# Side-chain replacements in a minibinder against a HEPN domain protein

The starting design was a 94-residue minibinder that lay with its first helix across a largely helical surface of its target, a HEPN domain-containing protein from Gammaproteobacteria. All structures and binding outcomes described here were predicted by computation, and none was measured in an assay.

Target sequence: MQDIRGELETYQKIDIAMEYLNLALREYISDKNMFSVIHLAGAAEELLGKIVSINKNESALERARHWLRSWYGIIGKDTPLNTHLNKHILNIKNGIKHINDSGDLEIELDLNSEAKKVIHRAIENFNQIPQLDTSEELLAYYQHKKV

Starting design: GTVDLKIIEYVPLDTDLEKLEDFNDDAAADIYFIAIEVFGLENSGDIQVKVDQIPDKERGEIAIVIVIRFLKELEDKSDELADEVRDYVKERFS

The two are predicted to dock like this:
């Protein structure tokens, strides 16, 4: 049979997103590789969020922006532009991917808290896509949270 | 078809911001899992959860607005699901 590496195959990006989310959930439960958890869950959030937006629904990121805007209105501050709100919400996810200059070699975060935030945004997007099945990893995450 | 279950709970506008932020992060995921448990479903592709926090400065309240969409065949569980979700919201803000 042919084992040629160069043969093209077609993959669905929704399946790629679920692979990322499920691996992130497994690593989170094991309390291992938490930067990888943030990276993988972040990629899943982004891919699933695009699908949510294509389906004309509000992604987790969009909802988080609307919530922050509501609070700026309550406390009497000017509403920031969407690009600034995106940077605020996604700061850690983007910060672990890039080094912009010599002053940007370190990052401070509550690692477990940030991983949960990203995972929950990915799950919020997941649960807006009706054709997706609950994975064993999602059920395990739920049981882990209950303890 | 599908049905929508809408739940509105109110909390004081002066509720601790940390609780509001934590709820904003957790609620859609937590309520999704509550629905799975109530419905007894392993396959949840047909359950959709949307959660919003809507401040109302004039009333001094925040409306926690929850919409859960699910198959019409599960409609007989609606009252149980609504009760569980209301309990969840009250617990998070206790």
């Amino acid at each position: 049979m042919q084992d040629i590496r160069g043969e093209l195959e077609t993959y669905q990006k929704i399946d790629i997103a679920m692979e990322y989310l499920n691996l992130a959930l497994r690593e989170y439960i094991s309390d291992k590789n938490m930067f990888s958890v943030i990276h993988l869950a972040g990629a899943a959030e982004e891919l699933l969020g695009k699908i949510v937006s294509i389906n004309k629904n509000e992604s987790a990121l969009e909802r988080a922006r609307h919530w922050l805007r509501s609070w700026y209105g309550i406390i009497g501050k000017d509403t920031p532009l969407n690009t600034h709100l995106n940077k605020h919400i996604l700061n850690i996810k983007n910060g672990i991917k890039h080094i912009n200059d010599s002053g940007d070699l370190e990052i401070e975060l509550d690692l477990n808290s940030e991983a949960k935030k990203v995972i929950h945004r990915a799950i919020e997007n997941f649960n807006q896509i009706p054709q997706l099945d609950t994975s064993e990893e999602l059920l395990a995450y739920y049981q882990h949270k209950k303890v | 078809g599908t049905v929508d279950l809408k739940i509105i709970e109110y909390v004081p506008l002066d509720t601790d911001l940390e609780k509001l932020e934590d709820f904003n992060d957790d609620a859609a995921a937590d309520i999704y899992f509550i629905a799975i448990e109530v419905f007894g479903l392993e396959n949840s592709g047909d359950i959709q959860v949307k959660v919003d926090q809507i401040p109302d400065k004039e009333r001094g309240e925040i409306a926690i607005v929850i919409v859960i969409r699910f198959l019409k065949e599960l409609e007989d569980k609606s009252d149980e699901l609504a009760d569980e979700v209301r309990d969840y919201v009250k617990e998070r803000f206790s």

Near the beginning of the binder's helix, Leu17, Leu20, Glu21 and Asn24 gathered around an aromatic patch formed by target Trp67 and Trp71. The middle of the helix crossed a more polar stretch that included target Lys117, His120 and Glu124. Farther along, binder Phe33 nestled among target Ile123, Leu138, Tyr141 and Tyr142. The binder's second strand widened the interface, meeting target Asn127 at one end and Ile74 at the other.

Each candidate carried one replacement and was compared with the working design, meaning the best design found up to that point.

## Gln48 to Arg

Replacing Gln48 with Arg in the binder's second strand left predicted affinity about the same. Glutamine had rested against target Gln128, whereas arginine lay along target Asn127 and Pro130 and hydrogen-bonded to the backbone of Asn127, Ile129, Pro130 and Leu132. Elsewhere, binder Ala29 and Phe33 lost touch with target Ile123, and a backbone hydrogen bond between binder Asn24 and target Arg63 disappeared. The gains and losses may have cancelled, and Gln48 stayed.

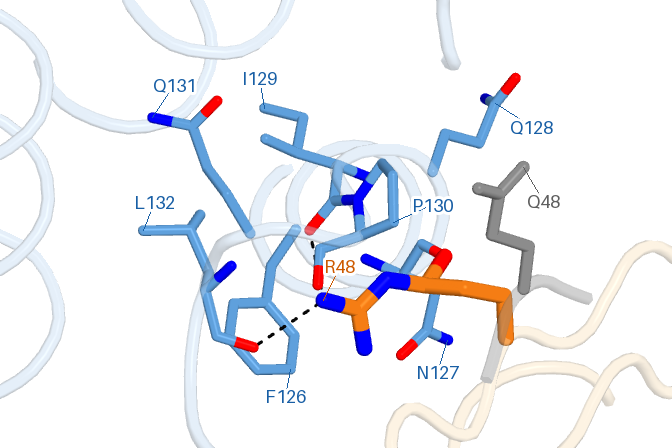
Gln48 to Arg beside target residues Phe126 through Leu132, with the old side chain in gray, the new one in orange and the target's residues in blue. These views use one predicted model apiece and draw its polar contacts as dashes; the text goes by what most predictions agree on, which may be fewer bonds.

## Glu21 to Asp

Changing Glu21 to Asp in the binder's first helix was predicted to diminish binding greatly. Glutamate had lain against target Trp67, but the candidate could not be placed reliably on the target. Aspartate keeps the charge with one methylene group fewer, which suggested that reach or nonpolar surface mattered beside the tryptophan. The replacement was dropped.

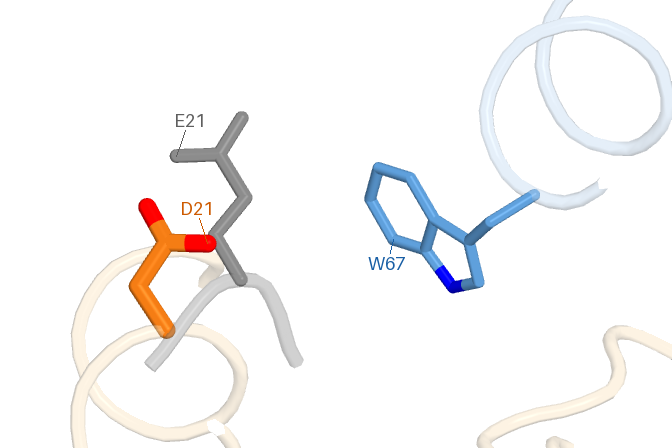
Glu21 to Asp next to target Trp67.

## Pro55 to Tyr

With Pro55 changed to Tyr in the binder's second strand, the modelled interaction became much weaker. Proline had fitted against target Ser70 and Ile74, and no dependable arrangement of the complex emerged with tyrosine. The larger ring may have been hard to accommodate, or the strand may have needed proline's backbone constraint. The working design was unchanged.

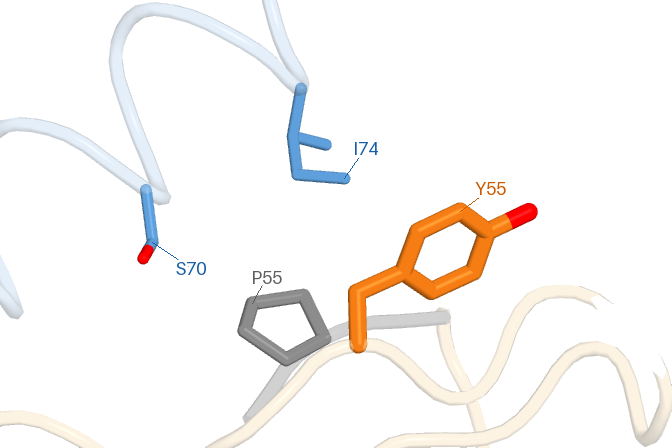
Pro55 to Tyr near target Ser70 and Ile74, with the candidate laid onto the earlier pose.

## Asp25 to Glu

Asp25 to Glu, midway along the binder's first helix, was predicted to be harmless but of no clear benefit. The longer side chain kept aspartate's contact with target Lys117 and added a salt bridge to it. Meanwhile, a backbone hydrogen bond to target Asn127 passed from binder Val49 to Ala28. Pairing charges means partly stripping them of water, a cost that may have offset the new attraction. The replacement was not adopted.

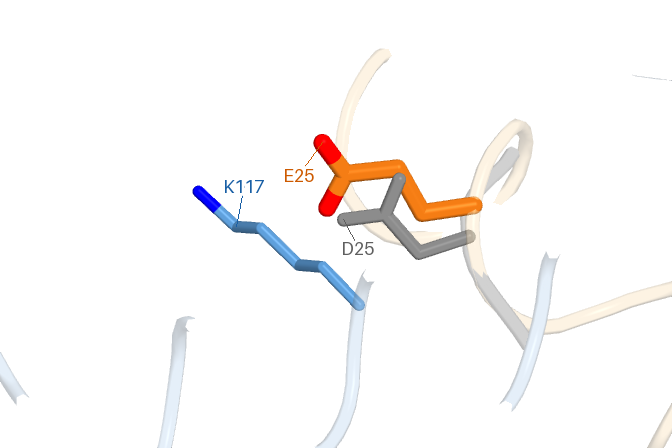
Asp25 to Glu alongside target Lys117.

## Pro55 to Gln

The candidate carrying Pro55 to Gln underperformed badly in silico and was set aside. Its position on the target was uncertain, so nothing could be identified that replaced proline's contacts with target Ser70 and Ile74. Glutamine is slimmer and more flexible than tyrosine, making aromatic bulk alone an unlikely explanation for both results.

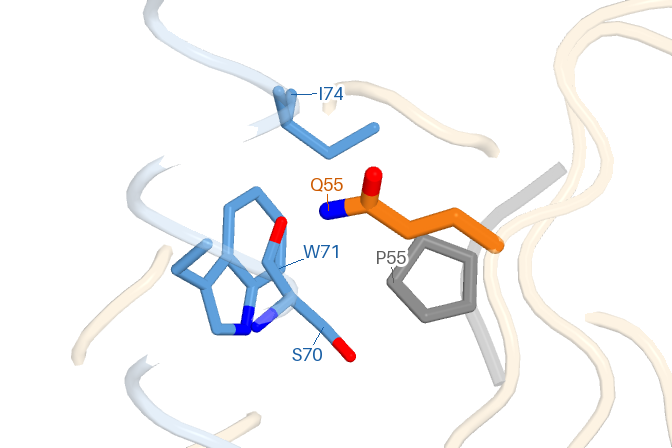
Pro55 to Gln, overlaid on the earlier pose, with target Ser70, Trp71 and Ile74.

## Pro55 to Val

Predicted affinity decreased sharply when binder Pro55 was changed to Val. Valine is small and nonpolar, a reasonable chemical partner for target Ile74, yet it too gave no trustworthy complex. Taken together, the aromatic, polar and aliphatic replacements suggested that proline's particular ring shape or backbone restriction mattered. Pro55 was retained.

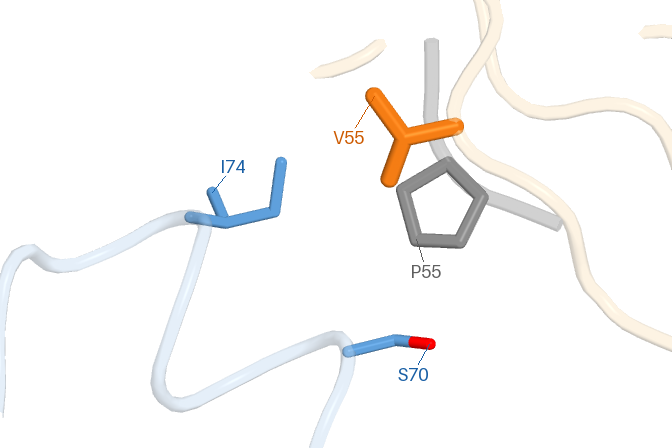
Pro55 to Val, superimposed on the earlier pose beside target Ser70 and Ile74.

## Asp25 to Pro

Replacing binder Asp25 with Pro was predicted to be harmful. Aspartate had touched target Lys117, while the proline candidate had no well-defined placement. Within a helix, proline lacks the amide hydrogen needed for regular backbone hydrogen bonding, so it may have distorted the binding surface. The working design stayed as it was.

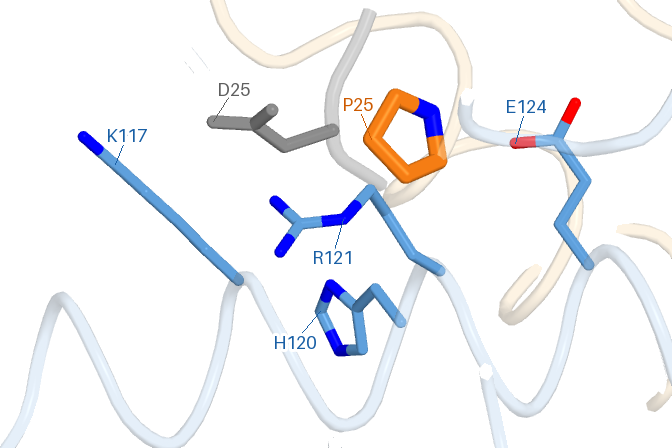
Asp25 to Pro with target Lys117, His120, Arg121 and Glu124.

## Ala29 to Arg

Ala29 to Arg, in the binder's first helix, made the modelled interaction far weaker. Alanine's methyl group had tucked against target His120 and Ile123, and with arginine the binder could not be positioned with confidence. A long, charged side chain probably had too little room where the helices approached so closely. Alanine was kept.

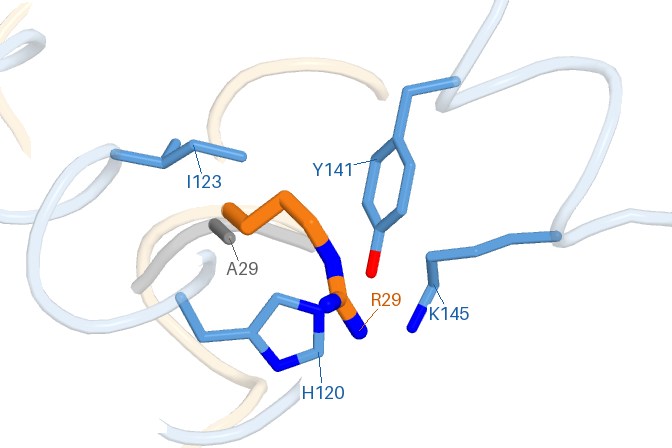
Ala29 to Arg, laid onto the earlier pose among target His120, Ile123, Tyr141 and Lys145.

## Val51 to Asp

A large decrease in predicted affinity followed the change of Val51 to Asp in the binder's second strand. Valine had only grazed target Arg63, and the candidate's placement was unresolved, so direct contacts did not explain the loss. Valine favors strands much more than aspartate does, and the damage may have been to the binder's own fold. The candidate was discarded.

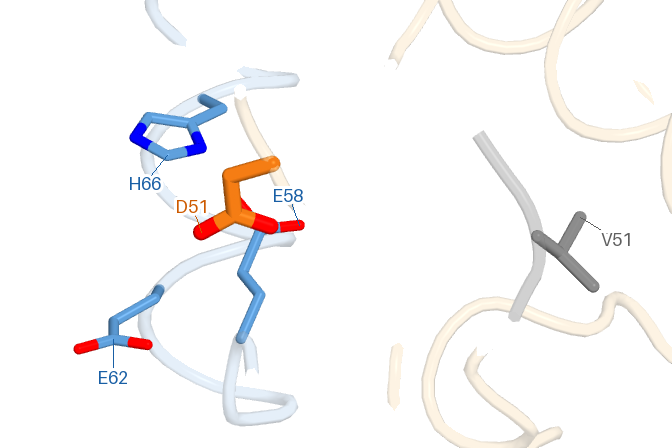
Val51 to Asp, overlaid on the earlier pose, with target Glu58, Glu62 and His66.

## Phe33 to Asn

Changing Phe33 to Asn in the binder's first helix was predicted to be very harmful. The phenyl ring had sat among target Ile123, Leu138, Tyr141 and Tyr142, and without it no convincing complex was found. Small, polar asparagine presumably left this hydrophobic surface poorly covered. Phe33 remained in place.

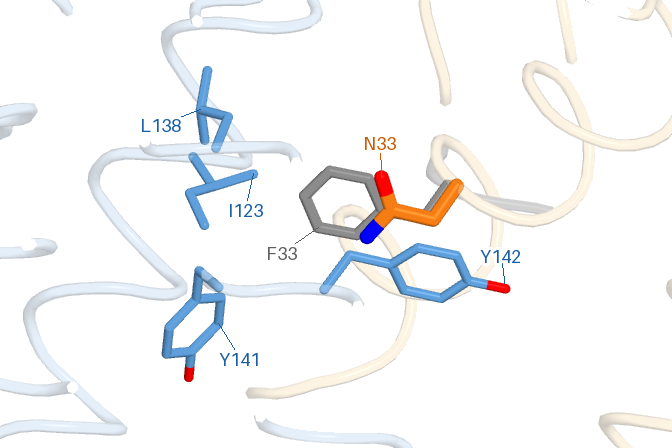
Phe33 to Asn, superimposed on the earlier pose amid target Ile123, Leu138, Tyr141 and Tyr142.

## Leu17 to Pro

The candidate with Leu17 changed to Pro, early in the binder's first helix, underperformed by a wide margin in silico. Leucine had spanned target Trp67 and Trp71, whereas the new binding arrangement was unclear. Proline could have both shortened the reach toward those rings and disturbed the helix, and this candidate did not separate the two effects. It was not carried forward.

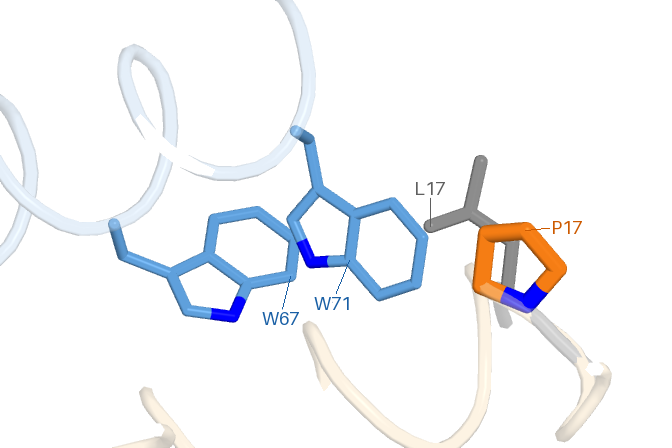
Leu17 to Pro, laid onto the earlier pose next to target Trp67 and Trp71.

## Leu20 to Met

Leu20 to Met, one turn farther along the binder's helix, was predicted to diminish binding severely. Leucine had pressed against target Trp71, and the methionine candidate lacked a reliable position. The contacts did not account for so large an effect between similar nonpolar residues, although leucine's branched, less flexible shape may have fitted better. Leu20 stayed.

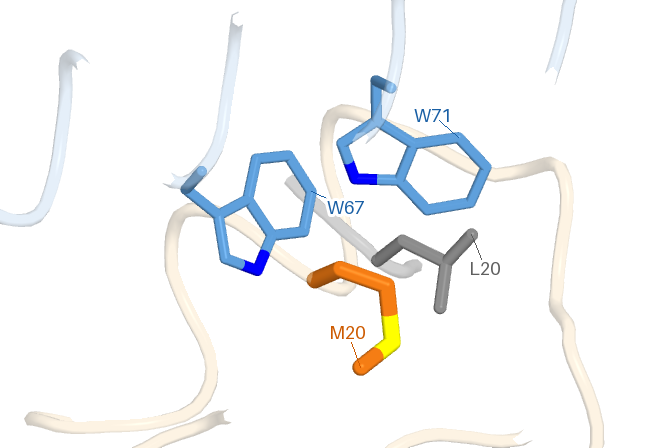
Leu20 to Met beside target Trp67 and Trp71.

## Asn24 to Trp

With Asn24 changed to Trp in the binder's first helix, the candidate performed about as well as the working design in silico. Asparagine had hydrogen-bonded to target Arg63 and touched Trp67. Tryptophan instead met target His120, and the whole binder shifted.

In the new position, binder Asp25 gained a salt bridge to target Lys116 and a backbone hydrogen bond with Lys145, while binder Ala29 reached target Tyr142. However, binder Leu17 and Glu21 parted from target Trp67, and binder Leu20 from target Trp71. A similar outcome thus concealed a different interface. The replacement was not kept.

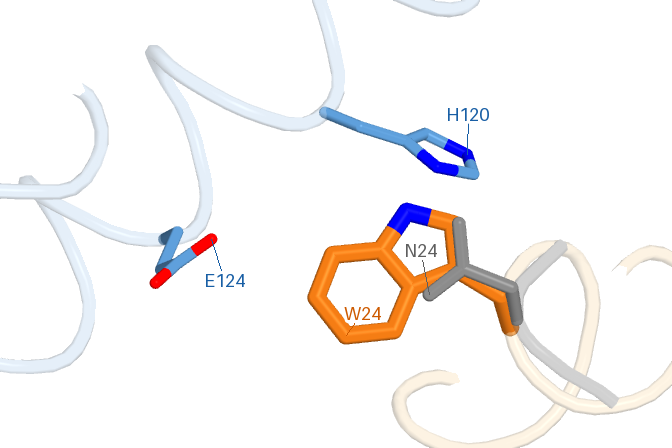
Asn24 to Trp near target His120 and Glu124, with the old binder laid onto the new pose.

## Ala28 to Asp

The modelled interaction weakened greatly when Ala28 was changed to Asp in the binder's first helix. Alanine had sat against target Glu124, and the candidate gave no credible bound arrangement. In the original position, aspartate would have brought one negative charge close to another, making repulsion or crowding a plausible cause. Ala28 was retained.

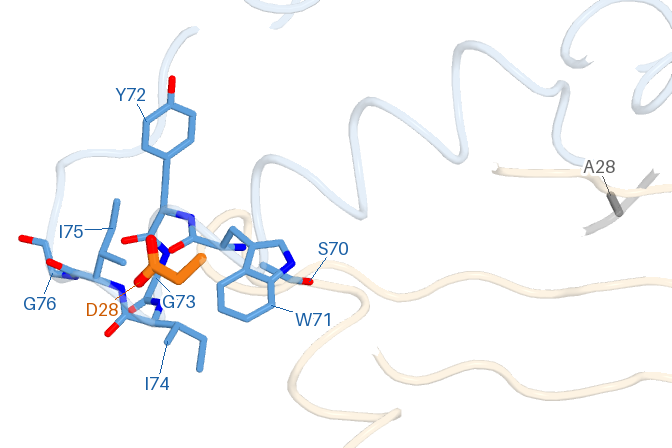
Ala28 to Asp, overlaid on the earlier pose, with target residues Ser70 through Gly76.

## Asp25 to Gln

Replacing binder Asp25 with Gln was predicted to boost binding. Glutamine preserved the contact with target Lys117 and added a hydrogen bond to Arg121. Elsewhere, binder Glu21 gained a hydrogen bond to target His88, binder Asp22 formed a salt bridge with target Lys117, and binder Leu41 met target Tyr142. Binder Tyr32 lost its contact with target Phe126.

Glutamate, of similar length, had brought no benefit here, so reach alone seemed insufficient. The neutral amide may have engaged target Arg121 while leaving Lys117 free to pair with binder Asp22. This candidate became the working design.

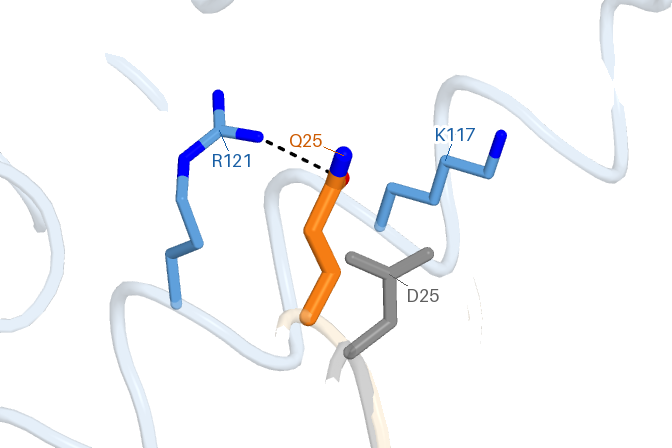
Asp25 to Gln with target Lys117 and Arg121.

## Glu21 to Phe

Predicted affinity increased when binder Glu21 was changed to Phe. In the working design, glutamate had touched target Trp67 and His88 and hydrogen-bonded to the histidine. Phenylalanine gave up that bond and settled against target Trp67, Leu68 and Ile89. The site apparently rewarded reach and nonpolar surface, a reading that also fitted the poor result with the shorter aspartate. Phe21 joined Gln25 in the working design.

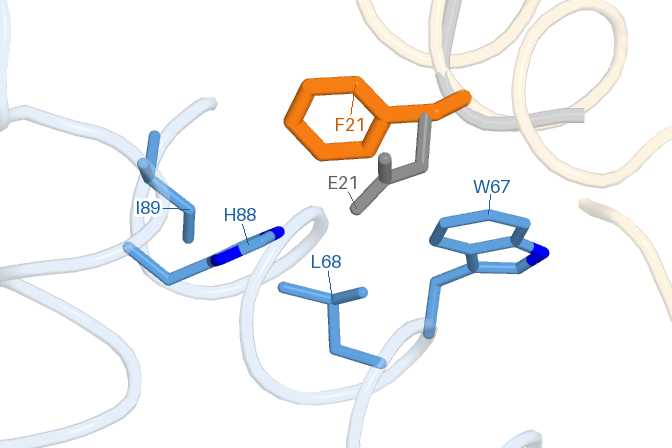
Glu21 to Phe among target Trp67, Leu68, His88 and Ile89.

## Phe33 to Leu

The candidate carrying Phe33 to Leu underperformed the working design in silico. Both side chains contacted target Tyr141 and Tyr142, but leucine exchanged target Ile123 for Leu138. Binder Ile34 gained contact with target Tyr142, binder Ile36 and Leu41 met target Thr134, and binder Asp52 was no longer close to the like-charged target Glu58.

These apparent gains did not explain the outcome. Together with the asparagine result, it suggested that this position needed the size or flat aromatic face of phenylalanine, which was kept.

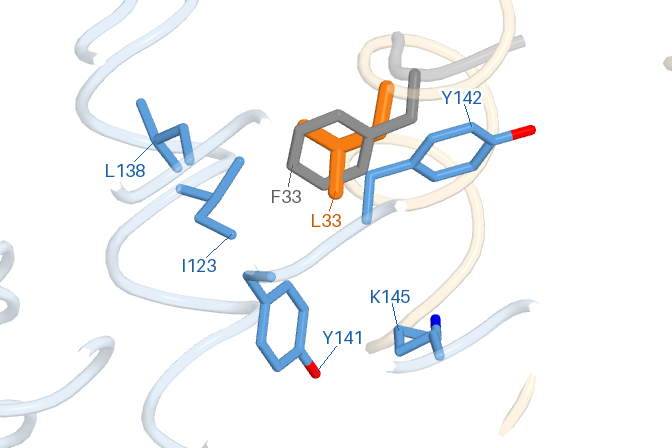
Phe33 to Leu with target Ile123, Leu138, Tyr141, Tyr142 and Lys145.

## Glu37 to Gly

Glu37 to Gly, toward the end of the binder's first helix, made the modelled interaction much stronger. Glutamate had leaned on target Tyr142 and hydrogen-bonded to it, whereas glycine scarcely reached it. Binder Gln53 also lost its hydrogen bond to target Trp67. The contacts therefore offered no explanation for the improvement. Removing the side chain may have relieved crowding or spared a charge from partial burial. Gly37 was carried forward.

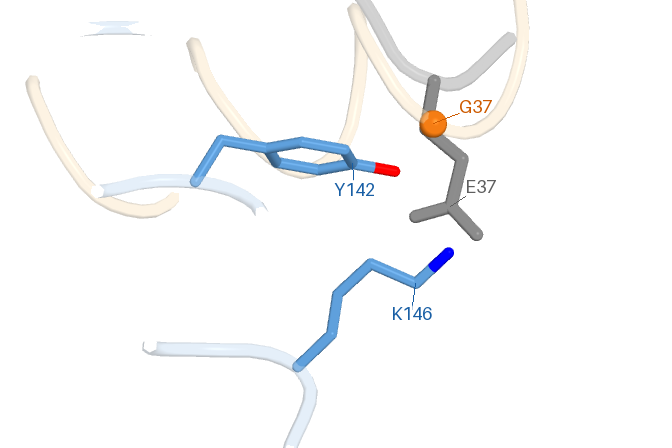
Glu37 to Gly near target Tyr142 and Lys146.

## Asp25 to Gln, Glu21 to Phe and Glu37 to Gly together

The best design overall combined these three replacements. It far outperformed the starting design in silico, and its interface was predicted with confidence.

Final design: GTVDLKIIEYVPLDTDLEKLFDFNQDAAADIYFIAIGVFGLENSGDIQVKVDQIPDKERGEIAIVIVIRFLKELEDKSDELADEVRDYVKERFS

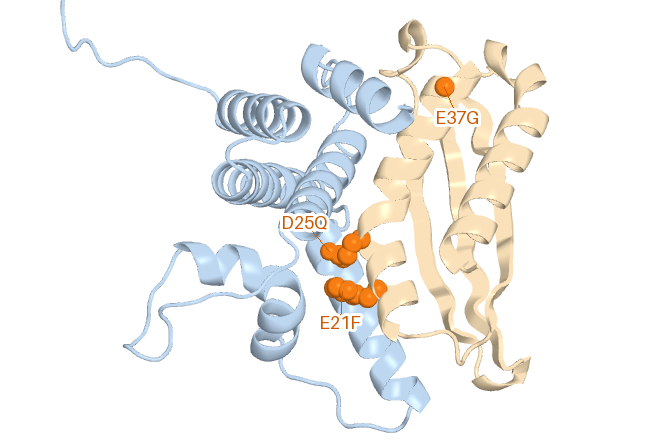
The whole final complex, with the target in pale blue, the binder in pale orange and the side chains that differ from the start as orange spheres.

The predictions favored a binder helix with two hydrophobic anchors and a polar stretch between them. At one end, binder Leu17 and Leu20 covered target Trp67 and Trp71, while a large nonpolar side chain, binder Phe21, extended the coverage to target Leu68 and Ile89. At the other, the aromatic ring of binder Phe33 suited target Ile123, Tyr141 and Tyr142 better than either smaller alternative.

Between the anchors, the favored binder residues were a neutral glutamine at position 25, hydrogen-bonded to target Arg121, and small alanines at positions 28 and 29. Salt bridges from binder Asp22 and Asp30 to target Lys117 and Lys145, respectively, accompanied them, although neither position was varied. Toward the edges of the interface, the predictions preferred glycine to glutamate at binder position 37 and proline to every alternative tried at position 55.

In the binder, the predictions argued against proline at helical positions 17 and 25, charged replacements for Ala28, Ala29 or Val51, and even the seemingly mild changes of Leu20 to Met and Glu21 to Asp. Extra polar bonds alone did not reliably raise predicted affinity, and every favored candidate kept both hydrophobic anchors seated against the target.